The starting design is a 78-residue helical minibinder that lays its first two helices across the strands and adjoining loops of its target, a catechol 2,3-dioxygenase-like lactoylglutathione lyase family enzyme. Every structure and binding effect described here is computed, not measured.

Target sequence: MSTPQEDQGGATEVVKEPTTLLKLEVVVIPVADVDRALRFYQGLGWRLDADYEAGPKFRIVQLTPPGSACSIHLGRGLTPAAPGTAQGTYLVVSNIDQARADLISRGVEVSEVYHNVYDTGDQERVDGPAPDRRSYASFASFTDPDGNGWLLQEVKERQPGR

Starting design: QSPVEIMLRIAAIALKNIAQDDDDYDDEEDDEVLENLIESLEKMIEQNPEDAEGLRRMLQQVKDFLEYRRRMRRLRRQ

Computed backbone of the complex, before any changes:
């Protein structure tokens, strides 16, 4: 198990995927006020799949971003993480200027679009999308009402493996 | 994603969370969660009889756990 090796029967056959498939299907987003967070995410156009409450201690709200196979859970009794502590989650978009404009039109405060340059060993954040608009290189960010962070990343042309 | 699949996920999460709190069988709010789940599962079975096999198994699991909690509470009072 600690030794990576090809799991094929033939002497010359190429090893394929890992033995166990894993799906990232649900992520808990820790929030202090479930109704406020529900209004925020539903206002982004995310599909409300369920809102179930079983007494004052337990509530799950499931929402799915458009086109995503992964959903989020908001609620009570779901996580020990402090509200607002989810960071580093990316939403992939095909046109970051359009995605930013759409979020702003829905009342969300969104950062300027930016990219990075690496010319001299210094890494600088530069306003605007990457000039060549290559996939993966242009970013923007926003937060929900509790401070949970979301990153936008532009992917126009996708590399194999998705 | 069907309401049945979502309800099965929710019930399983609730059971797991309450079971992991292994030091408080007297928590009335946890019993209330389980009792509300039982009612919700019973309603969904009535409304979805053709898709009810998984719901009936989950319902039995929730009932068994509530009975286990009641038994453990009785033993602690001795």
């Amino acid at each position: 198990m600690s030794t990576p090796q090809e799991d094929q029967g033939g002497a010359t056959e190429v090893v394929k995927e890992p033995t166990t498939l894993l799906k990232l299907e649900v992520v808990v987003i820790p929030v202090a006020d479930v109704d406020r967070a529900l209004r925020f995410y539903q206002g982004l156009g995310w599909r409300l799949d369920a809102d179930y409450e079983a007494g004052p201690k337990f509530r799950i709200v499931q929402l799915t971003p458009p086109g995503s196979a992964c959903s989020i859970h908001l609620g009570r009794g779901l996580t020990p993480a402090a509200p607002g502590t989810a960071q580093g989650t990316y939403l992939v978009v095909s046109n970051i200027d359009q995605a930013r404009a759409d979020l702003i039109s829905r009342g969300v405060e969104v950062s300027e679009v930016y990219h990075n340059v690496y010319d001299t060993g210094d890494q600088e954040r530069v306003d605007g999308p990457a000039p060549d608009r290559r996939s993966y290189a242009s970013f923007a960010s926003f937060t929900d009402p509790d401070g949970n962070g979301w990153l936008l990343q532009e992917v126009k042309e996708r590399q194999p493996g998705r | 994603q069907s309401p049945v699949e979502i309800m099965l996920r929710i019930a399983a999460i609730a059971l797991k969370n309450i079971a992991q709190d292994d030091d408080d069988y007297d928590d009335e709010e946890d019993d209330e969660v389980l009792e509300n789940l039982i009612e919700s599962l019973e309603k969904m079975i009535e409304q979805n009889p053709e898709d009810a096999e998984g719901l009936r198994r989950m319902l039995q699991q929730v009932k068994d756990f509530l009975e286990y909690r009641r038994r453990m509470r009785r033993l602690r009072r001795q």

On binder helix 1, Met7, Ile10, Ile13 and Ala14 cover a hydrophobic patch made of target Tyr52, Phe58 and Ile60, while Arg9 pairs with target Glu25. Helix 2 runs past target Tyr52 and Ala54, and binder Asp27 and Asp30 form salt bridges with target Lys57. Each variant carries substitutions in the parent sequence, the best binder so far.

Ile10→Val/Asn17→Val is predicted to diminish binding sharply, and no reliable pose emerges. In the parent, Ile10 lies against target Tyr52, Phe58 and Ile60, and Asn17 hydrogen-bonds to the backbone of target Gly77. Valine shortens the first side chain and cannot make the second's bond, so either change could be responsible.

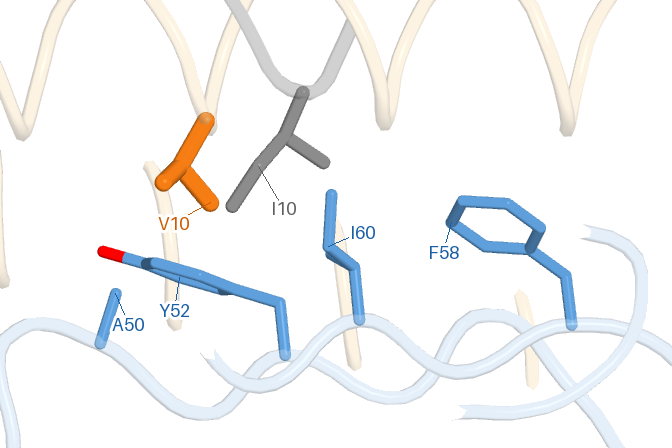
Ile10→Val near target Tyr52, Phe58 and Ile60, with the old side chain gray, the new one orange and target residues blue. Dashes in these pictures mark polar contacts in a single prediction; the text goes by what most predictions agree on, which may be fewer bonds.

With Gln1→Arg/Ile6→Asp/Asp27→Met/Leu37→Val, the modelled interface deteriorates. Arg1 trades a hydrogen bond to target Gln62 for bonds to target Ala69 and Ser71. Asp6 reaches Gln62 as Arg9 lets go of it, but also puts a negative charge beside target Asp49, which probably repels it. Met27 gives up the salt bridge to target Lys57, while Val37 stays on target Tyr52.

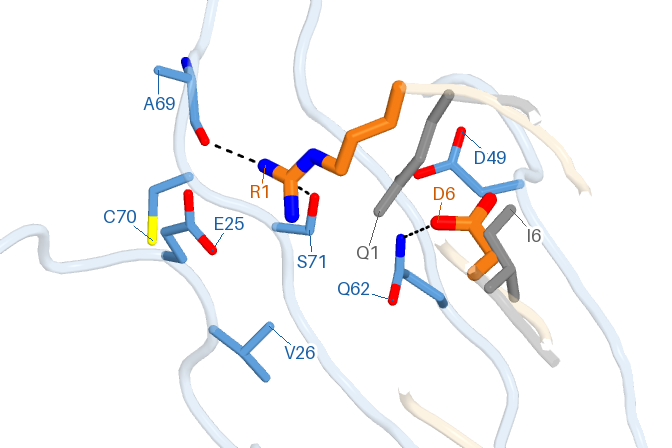
Gln1→Arg and Ile6→Asp near target Asp49, Gln62, Ala69 and Ser71.

Asp21→Tyr/Glu29→Arg/Val33→Pro/Leu37→Tyr is also predicted to diminish binding. The pose shifts, and although Tyr21 gains a hold on target Lys57, Arg29 and Asp27 lose theirs. Tyr37 keeps contact with target Tyr52, but positions 10 and 33 both leave target Phe58. Proline lacks the backbone NH that a helix needs, so it may distort helix 2.

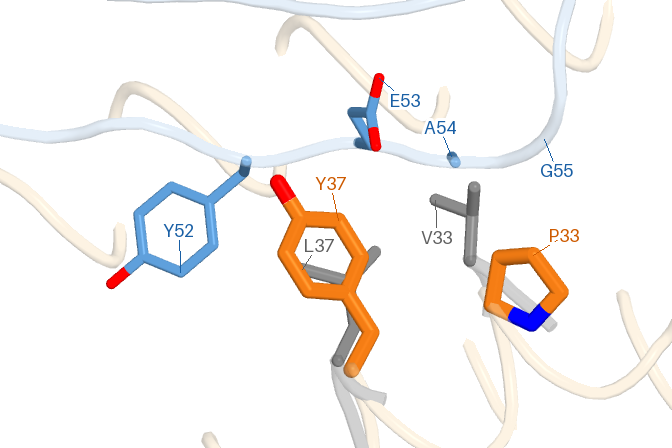
Val33→Pro and Leu37→Tyr near target Tyr52 and Ala54, with the old binder laid onto the new pose.

With Ile6→Leu/Asp30→Tyr/Glu32→Val, the modelled interface improves, and this variant becomes the parent sequence. Leu6 touches target Ala50 as well as Asp49. Tyr30 sacrifices a salt bridge but still rests on target Lys57, whose long aliphatic stem can suit an aromatic ring. Position 32 only grazes the target before and after. Better packing may explain the gain, though no single substitution can be credited.

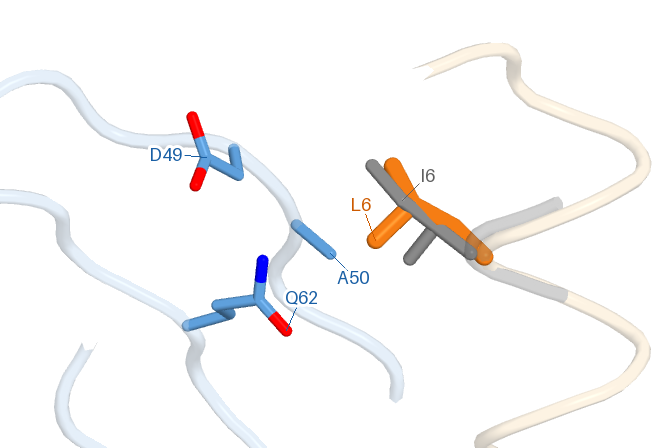
Ile6→Leu beside target Asp49 and Ala50.

Asn17→Phe/Glu29→Asp/Gln61→Glu leaves predicted binding about the same, so the parent stays. Phe17 replaces the hydrogen bond to target Gly77 with packing against target Lys57, Phe58 and Gly77, while Ile10 loses touch with Phe58. Asp29 adds contact with target Pro56, and binder position 61 stays clear of the target. The gains and losses may simply cancel.

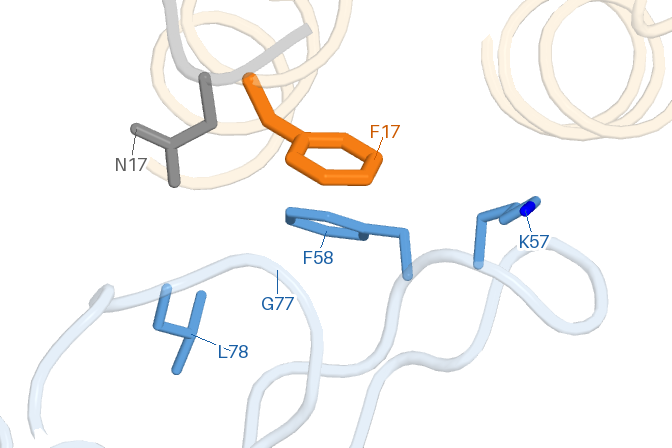
Asn17→Phe among target Lys57, Phe58 and Gly77.

Leu6→Ser/Arg9→Met is predicted to diminish binding. The small Ser6 no longer reaches target Asp49 and Ala50. Met9 rests on target His73 but, being uncharged and nonpolar, loses arginine's salt bridge to target Glu25 and hydrogen bond to target Gln62. Binder Gln1 releases Gln62 too, leaving this end of the interface with little to hold it.

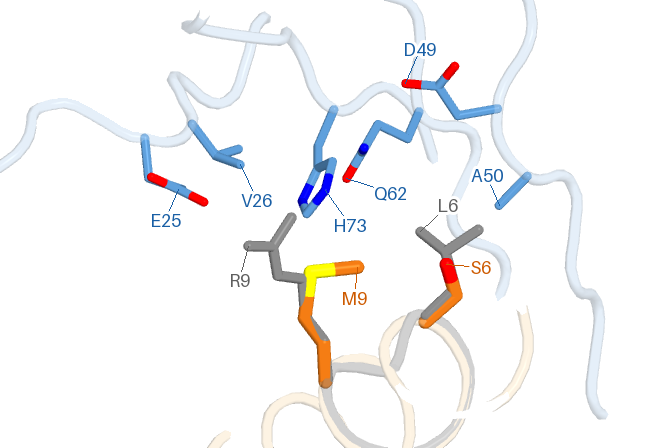
Arg9→Met and Leu6→Ser near target Glu25, Asp49, Gln62 and His73.

Under Asp27→Gly/Asn36→Val/Leu37→Val, the modelled interface deteriorates severely, with no dependable pose. In the parent, Asp27 pairs with target Lys57, and Asn36 and Leu37 both engage target Tyr52. Losing the charge may matter, as may placing two adjacent valines, which are poorer helix formers than leucine, in helix 2.

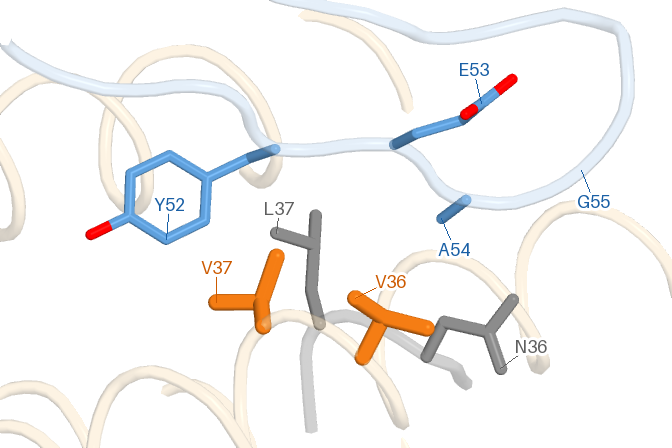
Asn36→Val and Leu37→Val beside target Tyr52 and Ala54.

Arg9→Gln/Glu29→Ile/Val33→Gly is predicted to diminish binding greatly, and the binder cannot be placed with confidence. Gln9 lacks the charge to pair with target Glu25, and Ile29 removes an acid beside target Lys57. Gly33 has no side chain to cover target Ala54 and Phe58, and may loosen the helix as well.

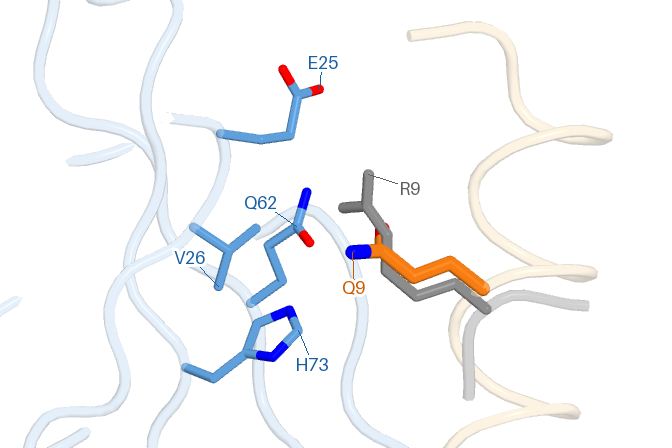
Arg9→Gln near target Glu25, Gln62 and His73.

With Gln1→Asp/Ile13→Leu/Ala14→Phe/Glu29→Val, the modelled interface deteriorates drastically and its geometry is uncertain. The parent's Ile13 and Ala14 both sit against target Phe58, so a ring in place of alanine's methyl group could crowd that spot. The variant also alters the residues that meet target Gln62 and Lys57, so crowding is only one explanation.

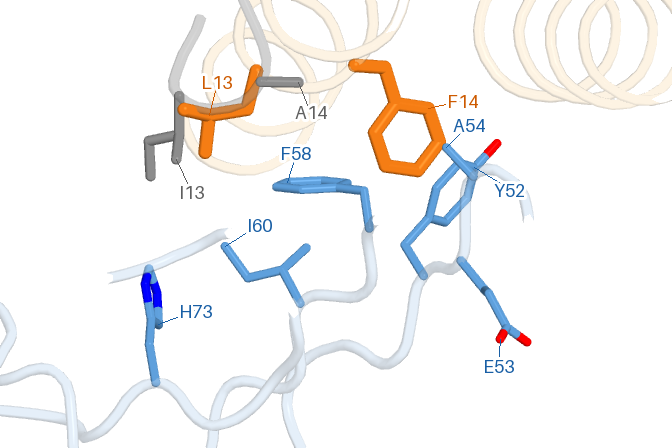
Ala14→Phe and Ile13→Leu near target Tyr52, Phe58 and Ile60.

Ile13→Tyr/Asp27→Pro/Leu37→Val/Ser40→Asp is predicted to diminish binding steeply, again without a trustworthy pose. Tyr13 may be too bulky beside target Phe58, and Pro27 cannot form a salt bridge with target Lys57. Where Leu37 and Ser40 lay against target Tyr52, the variant offers a shorter side chain and a charge that would be costly to bury.

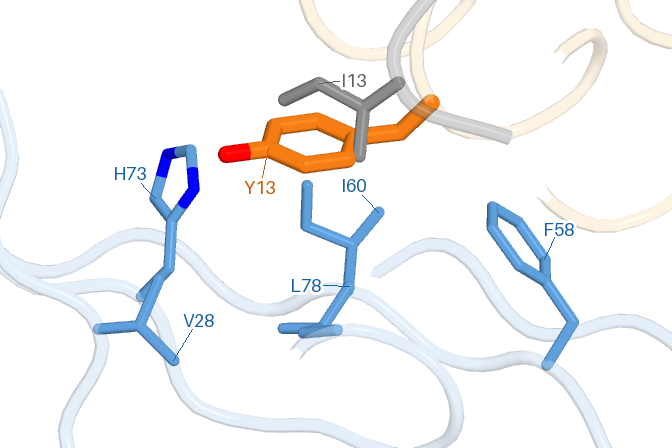
Ile13→Tyr near target Phe58, Ile60 and His73.

The modelled interface deteriorates with Val33→Tyr/Leu37→Met. The binder adopts a different pose, in which Tyr33 leaves target Ala54 and Phe58 for Glu53, Gly55 and Pro56, and Met37 moves from target Tyr52 to Ala54. Both positions abandon their aromatic partners, perhaps because tyrosine does not fit the space that valine filled.

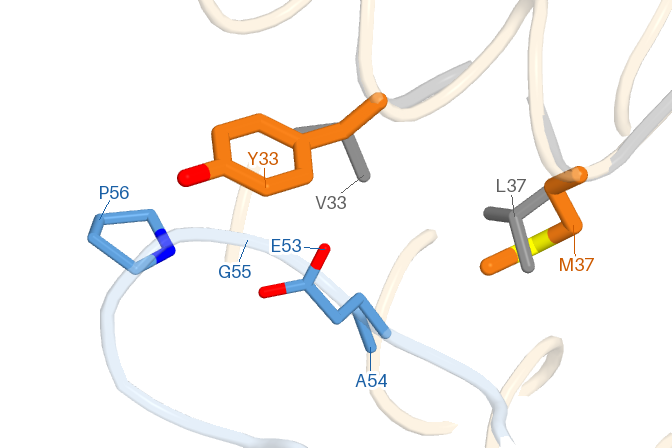
Val33→Tyr and Leu37→Met along target Glu53, Ala54, Gly55 and Pro56, with the old binder laid onto the new pose.

Asn17→Phe/Glu29→Asp leaves the modelled interface essentially level with the parent's and is not kept. As before, Phe17 settles against target Lys57, Phe58 and Gly77, Ile10 withdraws from Phe58, and Asp29 touches target Pro56 and Lys57. The matching result suggests that Gln61→Glu contributed little earlier.

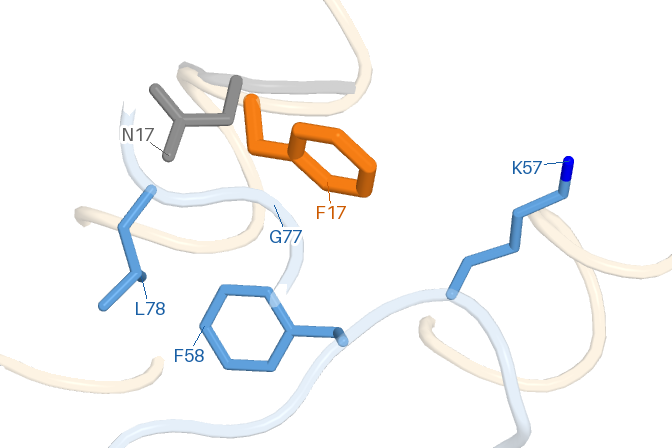
Asn17→Phe beside target Lys57, Phe58, Gly77 and Leu78.

Ala12→Ser/Ile13→Val/Asn17→Phe/Asn36→Val is predicted to boost binding, and becomes the parent sequence. Val13 touches target Ile60 as well as Phe58, and Phe17 again takes up contact with Phe58 as Ile10 loses it. Val36 keeps target Ala54 but drops the backbone hydrogen bond to target Tyr52, while Ser12 makes no lasting contact. Binder Arg9 and Glu29 also gain target His73 and Pro56, respectively. Phe17 has appeared in neutral variants and Val36 in a much poorer one, so the benefit may depend on the combination.

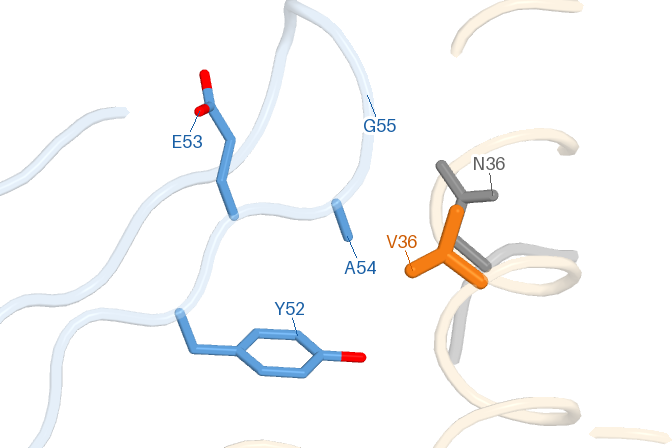
Asn36→Val beside target Tyr52 and Ala54.

With Leu6→Glu/Val13→Ala/Phe17→Ala/Leu37→Val, the modelled interface deteriorates markedly. Ala13 scarcely reaches target Phe58 and Ile60, Ala17 retains only Phe58, and Val37 just brushes target Tyr52. Glu6 hardly meets the like-charged target Asp49, and Arg9 exchanges its bond to target Gln62 for contact with target Val26. The smaller side chains probably leave the hydrophobic patch poorly covered.

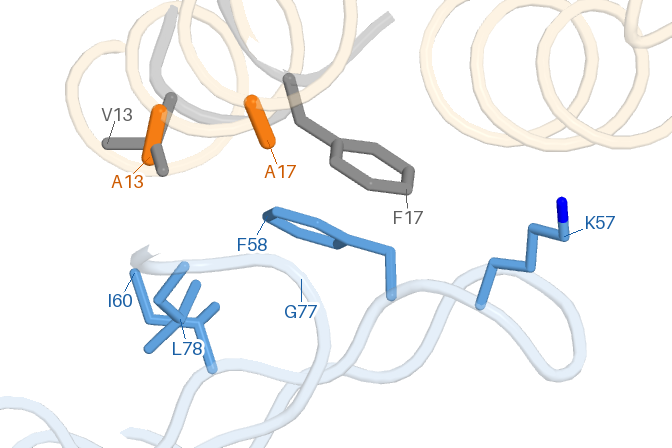
Phe17→Ala and Val13→Ala near target Lys57, Phe58, Ile60 and Gly77.

Asp21→His/Phe65→Leu is predicted to boost binding and is carried forward as the parent sequence. Neither position, one in a loop and the other in helix 3, holds steady contact with the target before or after, so the contacts do not explain the gain.

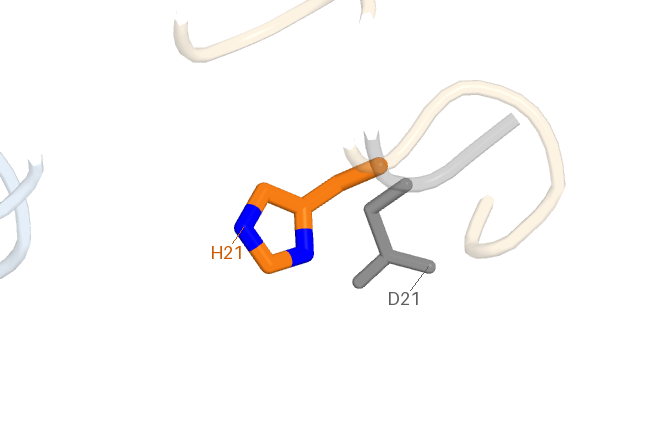
Asp21→His, with no target residue close enough to be drawn.

Phe17→Glu/Asp27→Leu/Glu29→Leu/Tyr30→Trp is predicted to diminish binding heavily, and no convincing pose is found. All four parent residues contact target Lys57. The leucines cannot keep the salt bridges that Asp27 and Glu29 now make with it, Glu17 swaps a ring for a charge beside target Phe58, and Trp30 demands more room than tyrosine.

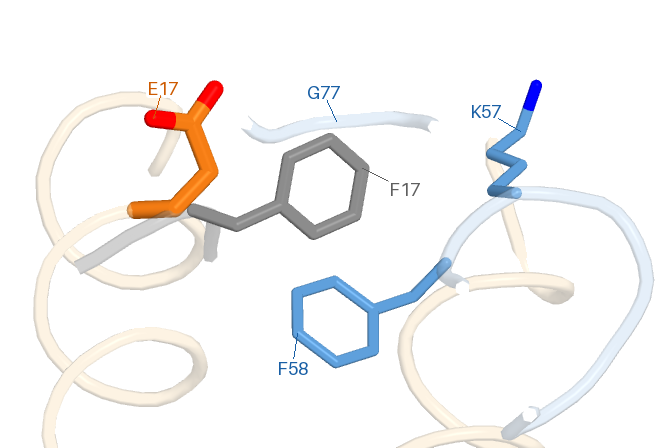
Phe17→Glu near target Lys57, Phe58 and Gly77, with the variant laid onto the earlier design's pose.

With Leu6→Arg/Asp27→Asn/Tyr30→His/Val36→Arg, the modelled interface deteriorates substantially. Arg6, His30 and Arg36 keep their predecessors' packing partners, and Arg36 even restores the backbone hydrogen bond to target Tyr52. However, Asn27 loses the salt bridge to target Lys57, and Gln1 and Arg9 both release target Gln62. Asparagine is about the size of aspartate, which hints that charge matters at position 27.

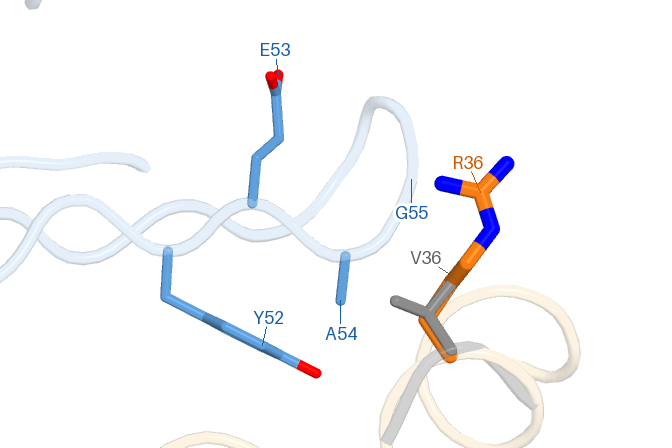
Val36→Arg beside target Tyr52 and Ala54.

Glu29→Asp/Glu39→Ala has little effect on predicted binding, and the parent stands. The shorter Asp29 still lies against target Pro56 and Lys57 but no longer forms the salt bridge, suggesting that this particular ion pair is dispensable. Position 39 makes no steady contact with the target in either form.

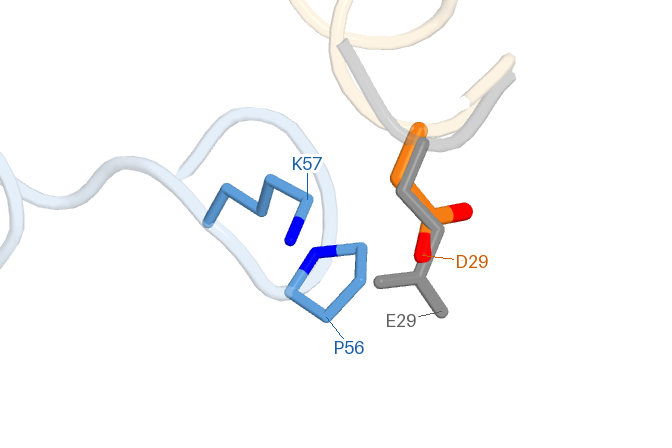
Glu29→Asp beside target Pro56 and Lys57.

The best design overall carries Ile6→Leu/Ala12→Ser/Ile13→Val/Asn17→Phe/Asp21→His/Asp30→Tyr/Glu32→Val/Asn36→Val/Phe65→Leu. Its interface is modelled with confidence and is predicted to be far better than that of the starting design.

Final design: QSPVELMLRIASVALKFIAQHDDDYDDEEYDVVLEVLIESLEKMIEQNPEDAEGLRRMLQQVKDLLEYRRRMRRLRRQ

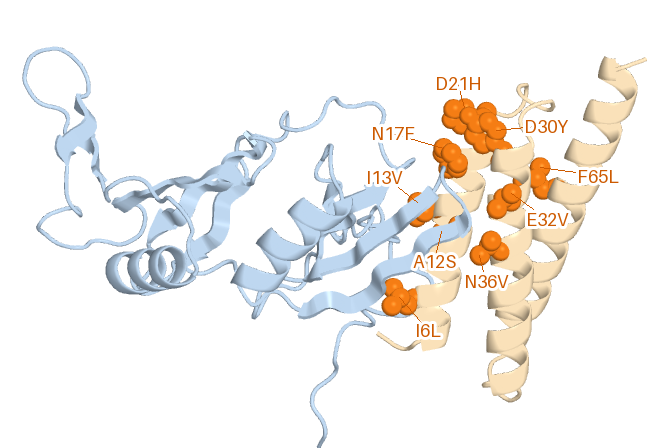
The whole final complex, with the target pale blue, the binder pale orange and the side chains that differ from the start as orange spheres.

The predictions favor a binder that covers target Tyr52, Phe58 and Ile60 with closely fitted hydrophobic side chains: Met7, Ile10, Val13, Ala14 and Phe17 from helix 1, and Val33 and Leu37 from helix 2, with Ser40 hydrogen-bonding to Tyr52. Around that core, they favor leucine at binder position 6 against target Asp49 and Ala50, and arginine at 9 for target Glu25 and Gln62. Target Lys57 is best met by an acid at binder position 27, with Glu29 and Tyr30 packed alongside.

The predictions disfavor acids facing target Asp49, bulky rings at binder positions 13, 14 and 33, proline or glycine at 33, and trimming several core side chains at once. Every variant that replaces Arg9, Asp27, Val33 or Leu37 fares worse in the models. Because those substitutions always come with others, these positions are best treated as likely anchors whose individual contributions remain untested.